User: How can an antibody bind a site that mixes exposed aromatic rings with acidic and basic side chains? The target is a Streptomyces SUKH-3 domain-containing protein.

Target: MDFTSGLTPTTMAALRLAGWFPGRCVDVSSDVQSLEGQGYVPSPVTTDFLASFRGLKIGPAREDGPNFINGEPFFVDAVGVGGRHQDEASVIGSVIGGSWFPVGWWLSYSHVFMRQDGAVAAYANGLIWSLGSTPGEGLDLMVSADRPLICVHAPNGMKPWPK

Starting antibody: VH: QVQLKESGPGLVAPSQSLSITCTVSGFSLDDYAVSWIRQPPGKGLEWLGVIFAQGFTLYNSAFLSRLSISKDNSKSQVFLKMNSLQTDDTAIYYCVRRRGSRMDVWGAGTTVTVSS VL: DVLMTQTPLSLPVSLGDQASISCRSSQSFSPLIADYLLEWYLQKPGQSPQLLIYKASNRFSGVPDRFSGSGSGTDFTLKINRVEAEDLGLYYCFQRGEKDSTFGGGTKLEIK

Computed backbone of the complex, before any changes:
Amino acid sequence: MDFTSGLTPTTMAALRLAGWFPGRCVDVSSDVQSLEGQGYVPSPVTTDFLASFRGLKIGPAREDGPNFINGEPFFVDAVGVGGRHQDEASVIGSVIGGSWFPVGWWLSYSHVFMRQDGAVAAYANGLIWSLGSTPGEGLDLMVSADRPLICVHAPNGMKPWPK
Amino acid sequence: QVQLKESGPGLVAPSQSLSITCTVSGFSLDDYAVSWIRQPPGKGLEWLGVIFAQGFTLYNSAFLSRLSISKDNSKSQVFLKMNSLQTDDTAIYYCVRRRGSRMDVWGAGTTVTVSS
Amino acid sequence: DVLMTQTPLSLPVSLGDQASISCRSSQSFSPLIADYLLEWYLQKPGQSPQLLIYKASNRFSGVPDRFSGSGSGTDFTLKINRVEAEDLGLYYCFQRGEKDSTFGGGTKLEIK
Repeated sequence: MDFTSGLTPTTMAALRLAGWFPGRCVDVSSDVQSLEGQGYVPSPVTTDFLASFRGLKIGPAREDGPNFINGEPFFVDAVGVGGRHQDEASVIGSVIGGSWFPVGWWLSYSHVFMRQDGAVAAYANGLIWSLGSTPGEGLDLMVSADRPLICVHAPNGMKPWPK
Repeated sequence: QVQLKESGPGLVAPSQSLSITCTVSGFSLDDYAVSWIRQPPGKGLEWLGVIFAQGFTLYNSAFLSRLSISKDNSKSQVFLKMNSLQTDDTAIYYCVRRRGSRMDVWGAGTTVTVSS
Repeated sequence: DVLMTQTPLSLPVSLGDQASISCRSSQSFSPLIADYLLEWYLQKPGQSPQLLIYKASNRFSGVPDRFSGSGSGTDFTLKINRVEAEDLGLYYCFQRGEKDSTFGGGTKLEIK
């Protein structure tokens, strides 16, 4: 799949700086098989996303984004997230539907998941953030902070991130 | 100029609660996280926890049952509360601004002595 | 859960010496992110700590180029090329974790 169609120039530059190139395809079959054995449901979108970006530190474009402070990269590490956080994928599914597959770390304390259709969400200590309806929208947001974060779940008195 | 200033009780009896106020200036609590760190006399630095701009918190697991961090953005204040103090809670307590992932501006600290 | 082991605990030097401080993490993070989470701090006598190095090797604004950080994964080093009097004090490594963040035990850089 081509995840780069419609990306901003800033996000494209961040991908290249991270070591991405057109046609990058990492063998992720053992990672996906391991995660499937833990109860995650892979899809062509999630598998191809990991094949394109596994092992990369993507972004940020700068520390102080226009909508929020996004001074940390998105680290593509499905196995690292998935090994301990299957309960988080289940919670995301119960709140906003679908089956969610781990993809990486963002903002030190956030776990990033991708739905079977490519929607992207982050889980951080009970908060759930919608990062985009497509992988490209998620990448643009994490790299550039080019729009506000959308909190779709905030448990018991917790304020969403950011206002 | 970015500043953080801690204000605490100085002397507290064992088994009582500690309350410290961190007043910030030169930046907004809507935009930045604040960490709490302490240093017992003659010992190293100990990370206590953080409150993020959006208000969620993480705590050092050793303090999870007796520590809370809160804030009032309109007053530019962050609060540390620690229950069930013991003498080994004697320390200098710092509040620290986080910019992105790093702790870039530190308060001068406030000394808290736990003694009967 | 993460332990940060610093060596040496005390480092006596003469002014102008090269100094080297080691930090080892017990962490289980992948090498992909471990370096990004590693920082060094200096506490001069009577002062609050100050940031020196972040992301294992990036000097913070205003930090002299005689300071350098290196290493990756679990083993990290801070070097001071030519120690000056203003460099004396307590040095701490720090690593952010998933739930906790942890300082090393500290290294006192002092005159022989």

Model: It needs to cover the rings without stranding charges away from water or a partner. Every structure and effect described here comes from computation, not measurement. Numbering is sequential along each chain. HC and LC mark the antibody's heavy and light chains; unmarked residues are the target's. Each trial builds on, and is compared with, the best design so far.

User: What does glutamate in place of LC Leu32 do?

Model: The leucine lies against Gly55, Lys57 and Phe75. The change is computed to be unfavorable, and no reliable pose emerges. Despite the nearby lysine, this patch probably prefers a nonpolar partner.

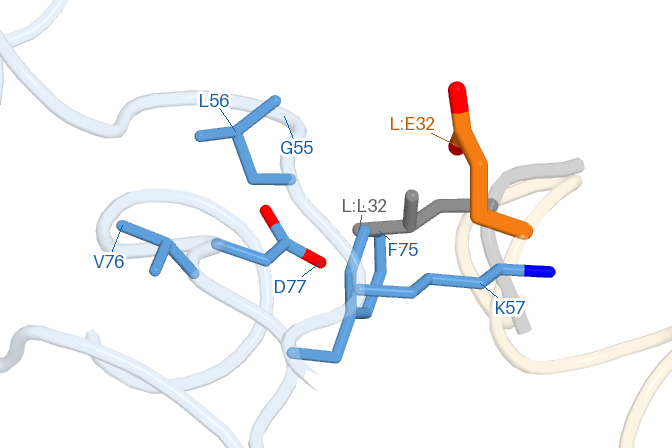
Glutamate in place of LC Leu32 near Lys57 and Phe75, with old side chains gray, new ones orange and target residues blue. These views use one predicted model apiece and draw its polar contacts as dashes; a bond that most other predictions lack is treated as absent in the text.

User: And phenylalanine in place of LC Leu32, with arginine in place of both LC Ser30 and HC Tyr32?

Model: Leu32 covers that same patch, Ser30 grazes Asp77, and Tyr32 rests on Ile69. This variant is far less likely to bind, by the model. Its placement is uncertain; added bulk may crowd the interface.

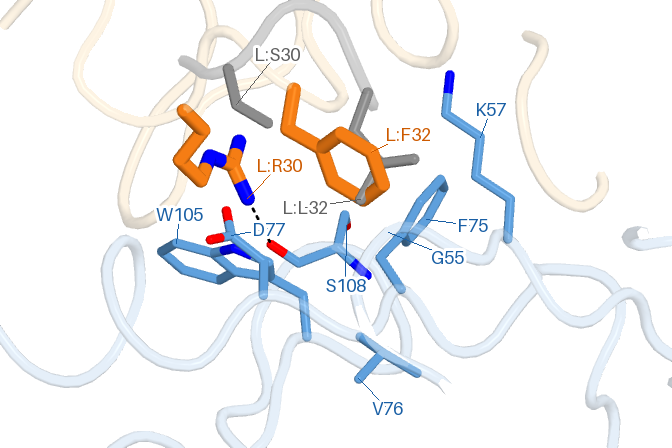
LC Phe32 and Arg30 near Phe75 and Asp77.

User: What about glutamate in place of HC Gln54?

Model: The glutamine contacts Pro160 and Trp161, hydrogen-bonding to the latter. Glutamate is predicted to boost binding greatly and is carried forward. It lies against Leu127, Met158 and Trp161, while HC Ala53 also reaches Trp161. Better packing may outweigh the lost hydrogen bond.

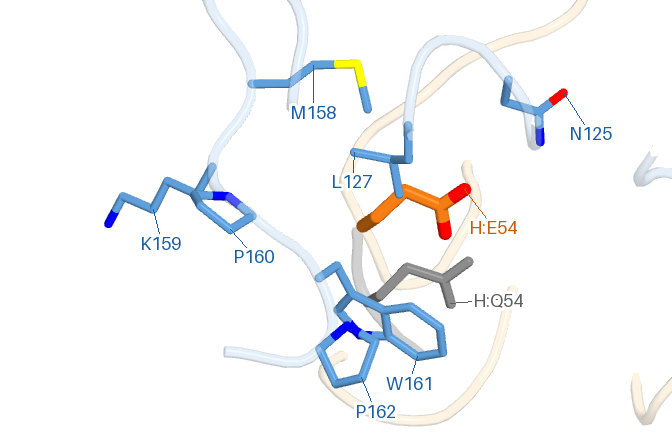
HC Glu54 beside Leu127, Met158 and Trp161.

User: Serine in place of HC Tyr32, and asparagine in place of HC Arg102?

Model: The tyrosine touches Ile69; the arginine forms a salt bridge with Glu63. The pair is expected to reduce affinity. Neither replacement holds a contact, and the antibody shifts, separating HC Ala53 from Trp161 and HC Glu54 from Leu127. Either lost anchor could be responsible.

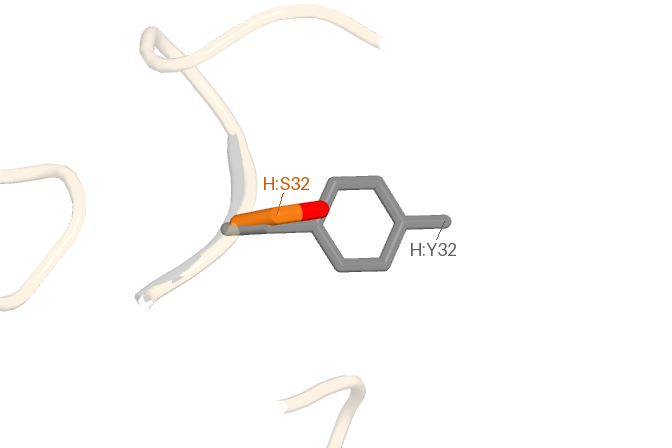
Serine in place of HC Tyr32, with the old binder laid onto the new pose and no target residue close enough to draw.

User: Asparagine in place of HC Ser101, with threonine in place of both LC Tyr36 and LC Glu98?

Model: Ser101 brushes Glu72, and Tyr36 covers Lys57, Pro73 and Phe75. Glu98 pairs with Arg84, hydrogen-bonds to His85 and leans on Trp105. The combination is predicted to destabilize the complex severely, leaving no dependable pose. Threonine is probably too short for either role.

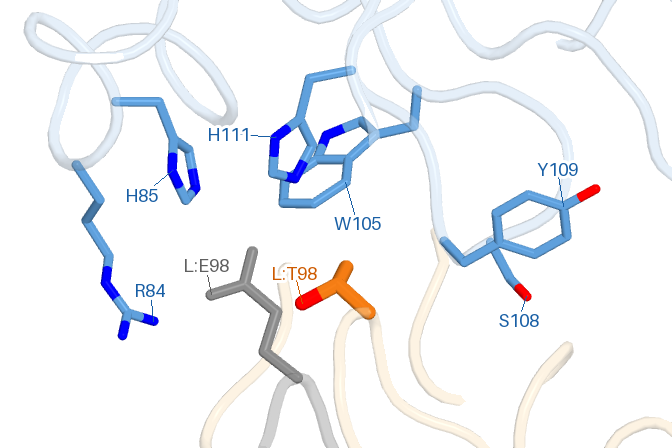
LC Thr98 near Arg84, His85 and Trp105.

User: Aspartate in place of HC Tyr32, and serine in place of LC Tyr36?

Model: These rings meet Ile69 and the Pro73–Phe75 patch, respectively. Replacing both is computed to be highly unfavorable. The pose is unresolved, but small polar groups would plausibly leave these surfaces uncovered.

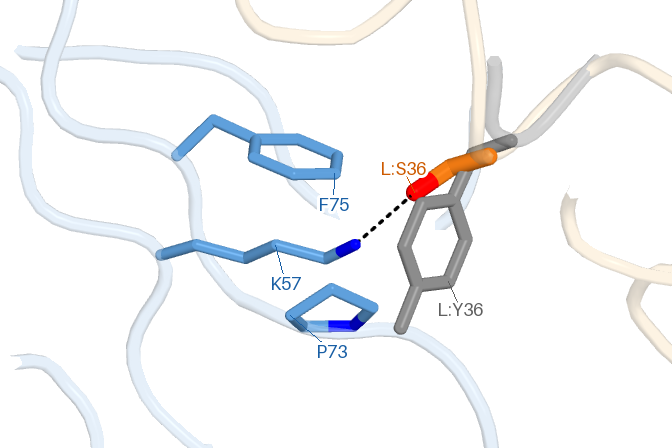
LC Ser36 near Lys57, Pro73 and Phe75.

User: Proline in place of HC Ala53?

Model: Alanine sits against Trp161. Proline is predicted to diminish binding. It still touches Trp161, so the contacts offer no explanation.

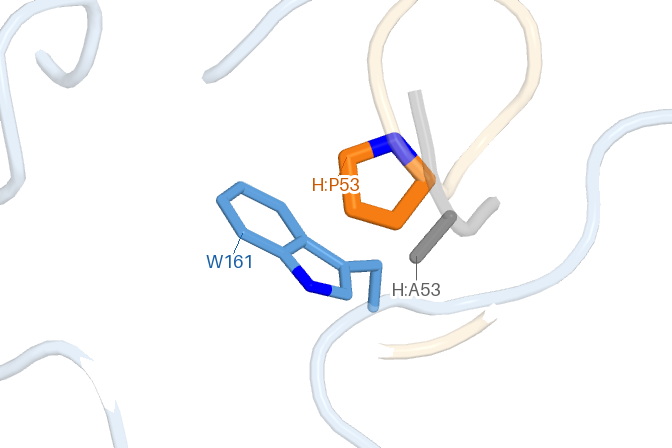
HC Pro53 beside Trp161.

User: Valine in place of LC Ile33, leucine in place of LC Tyr36, and phenylalanine in place of LC Leu37?

Model: Ile33 touches Phe75 and Trp105, Tyr36 spans Lys57, Pro73 and Phe75, and Leu37 has no stable contact. A large reduction in affinity is expected, with no trustworthy pose. All three replacements are nonpolar, suggesting that shape matters too.

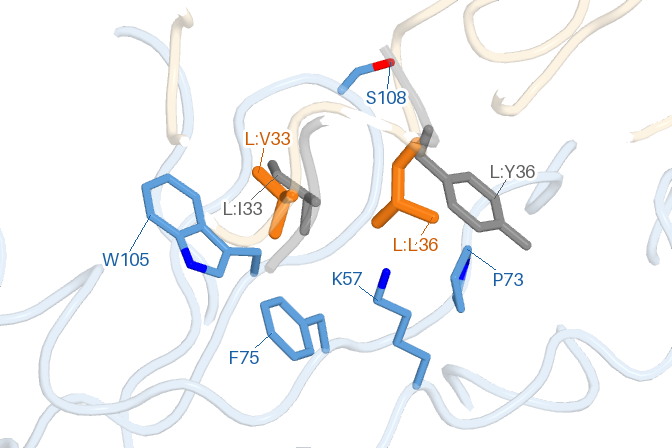
LC Leu36 and Val33 near Pro73, Phe75 and Trp105.

User: Lysine in place of HC Glu54, and proline in place of HC Gly100?

Model: Glu54 meets Leu127, Met158 and Trp161; Gly100 skims Asn70 and Glu72. By the model, this design is much less likely to bind. No clear pose forms. Lysine might repel nearby Lys163, or proline might distort its loop.

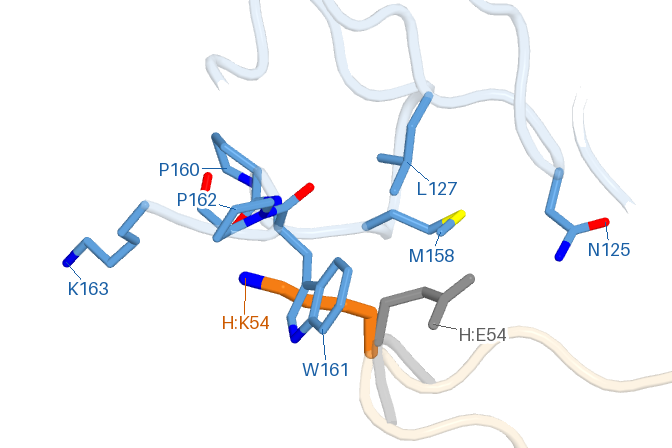
HC Lys54 near Trp161 and Lys163, with the variant laid onto the earlier design's pose.

User: Glutamate in place of HC Phe56, glycine in place of LC Ser30, and leucine in place of LC Ile33?

Model: Phe56 rests on Asn125 and Met158, Ser30 grazes Asp77, and Ile33 contacts Phe75 and Trp105. Together the changes are predicted to diminish binding sharply. The pose is uncertain, though putting a charge against methionine is one plausible cost.

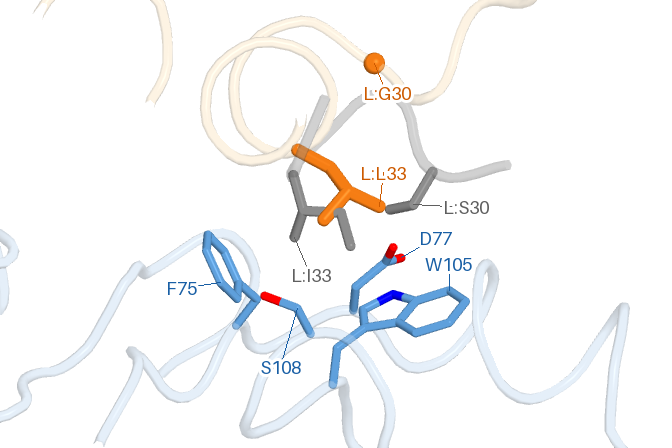
LC Leu33 and Gly30 near Phe75, Asp77 and Trp105, with the variant laid onto the earlier design's pose.

User: Aspartate in place of HC Ala33, proline in place of HC Glu54, and serine in place of HC Thr57?

Model: Of these, only Glu54 consistently touches the target, at Leu127, Met158 and Trp161. The trio is expected to enhance affinity and is kept. Pro54 nestles against Tyr109, Leu127 and Trp161; the others make no lasting contact. Proline's nonpolar ring may suit these neighbors, but its contribution is not isolated.

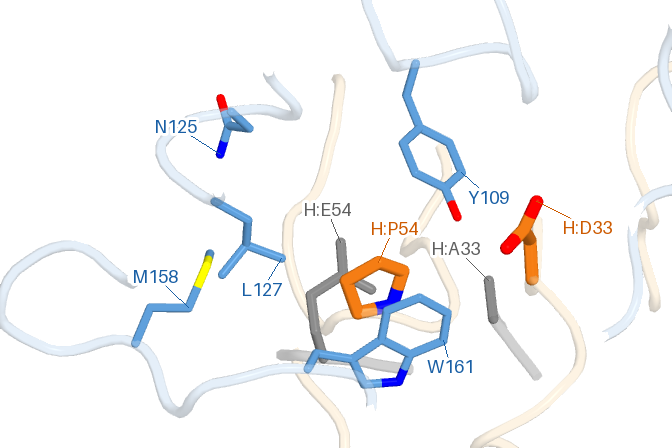
HC Pro54 and Asp33, with Tyr109, Leu127 and Trp161.

User: Proline in place of HC Ala53, with lysine in place of HC Leu58?

Model: Ala53 touches Trp161, while Leu58 now has no persistent contact. The pair is predicted to stabilize the complex and is carried forward. Pro53 stays on Trp161, Lys58 finds no partner, and HC Arg99 loses its salt bridge to Asp64. These contacts don't explain the gain. Given the earlier result with Pro53, either lysine helps or proline's effect depends on its neighbors.

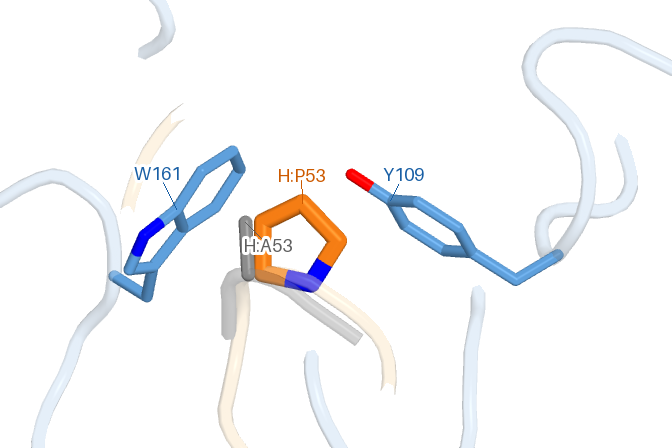
HC Pro53 with Tyr109 and Trp161.

User: Asparagine in place of HC Asp33?

Model: In the best design so far, the aspartate hydrogen-bonds to Ser108. The change is computed to be roughly neutral, so aspartate stays. Asparagine only brushes Ser108, suggesting that neither the bond nor the charge matters much.

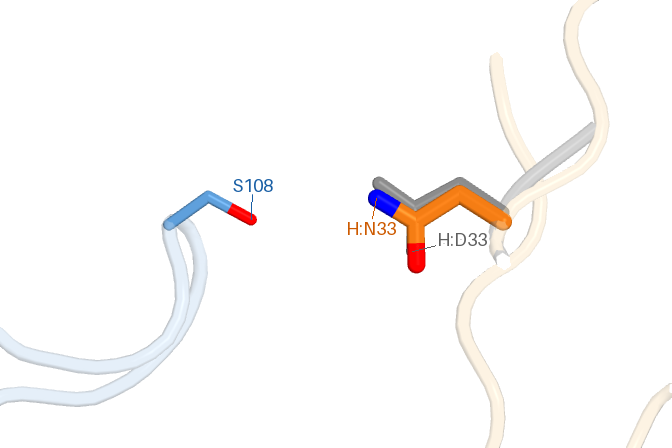
HC Asn33 beside Ser108.

User: Valine in place of HC Ser57, serine in place of HC Arg102, and lysine in place of LC Leu32?

Model: Ser57 makes no regular contact, Arg102 pairs with Glu63, and Leu32 covers Gly55, Leu56, Lys57 and Phe75. This set is predicted to destabilize the complex greatly. Lys32 makes only a backbone hydrogen bond with Lys57, and Val57 and Ser102 engage nothing. HC Asp31 leaves Ile69, although HC Arg99 regains Asp64. Lost packing and the lost Glu63 bridge probably both count.

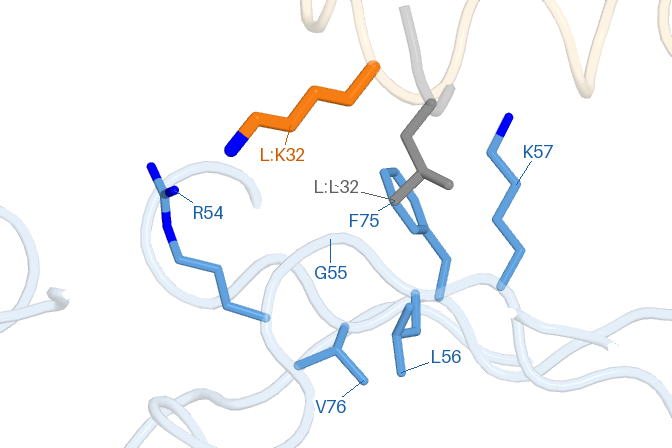
LC Lys32 near Gly55, Lys57 and Phe75.

User: Phenylalanine in place of HC Tyr32, threonine in place of HC Phe52, and tyrosine in place of HC Arg102?

Model: Tyr32 now just grazes Ile69, Phe52 lies on Tyr109, and Arg102 pairs with Glu63. The result is computed to be strongly unfavorable. Phe32 settles on Ile69, but Thr52 and HC Pro54 both miss Tyr109, and Tyr102 merely skims Glu63. Uncovering Tyr109 and losing that charge pair likely outweigh any gains.

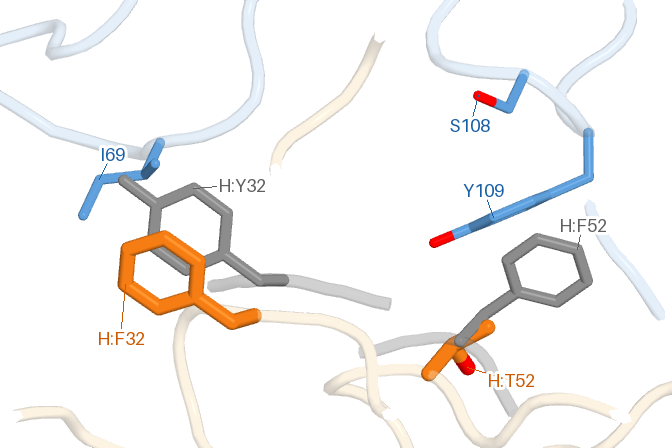
HC Thr52 and Phe32, with Ile69 and Tyr109.

User: Glutamine in place of both HC Pro54 and LC Glu98, with glycine in place of HC Arg99?

Model: Pro54 touches Tyr109, Leu127 and Trp161. Glu98 engages Arg84, His85, His111 and Trp105, and Arg99 pairs with Glu63. These changes are expected to reduce affinity drastically, and no convincing pose remains. Removing two salt bridges is a plausible cause.

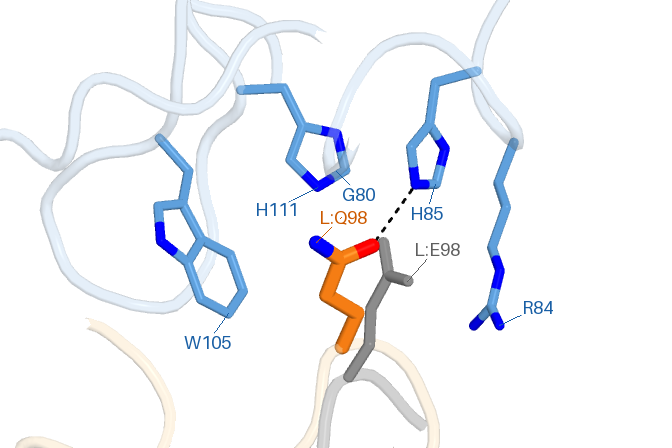
LC Gln98 near Arg84, His85 and His111.

User: Which design is best overall?

Model: The one with HC Asp33, Pro53, Pro54, Ser57 and Lys58 and the original LC. By the model, it is far more likely to bind than the starting antibody, and its interface is confidently placed.

Final design: VH: QVQLKESGPGLVAPSQSLSITCTVSGFSLDDYDVSWIRQPPGKGLEWLGVIFPPGFSKYNSAFLSRLSISKDNSKSQVFLKMNSLQTDDTAIYYCVRRRGSRMDVWGAGTTVTVSS VL: DVLMTQTPLSLPVSLGDQASISCRSSQSFSPLIADYLLEWYLQKPGQSPQLLIYKASNRFSGVPDRFSGSGSGTDFTLKINRVEAEDLGLYYCFQRGEKDSTFGGGTKLEIK

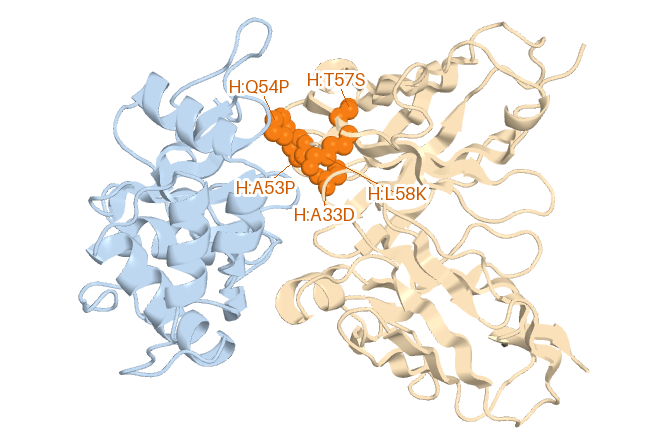
The whole final complex, with the target pale blue, the binder pale orange and side chains differing from the start as orange spheres.

User: What does this target want from a binder?

Model: The predictions favor nonpolar packing in two regions. HC Phe52, Pro53, Pro54 and Phe56 supply rings over Tyr109, Leu127, Met158 and Trp161. Aliphatic LC Leu32 and Ile33 join aromatic Tyr36 in covering Pro73, Phe75 and Trp105. Complementary charges complete the interface: HC Arg99 and Arg102 for Glu63, LC Arg96 for Glu72, and LC Glu98 for Arg84 and the nearby histidines. HC position 33 accepts aspartate or asparagine.

The predictions argue against charge at LC position 32, shrinking the aromatic side chains, and removing salt bridges, though the last two rest on combined changes.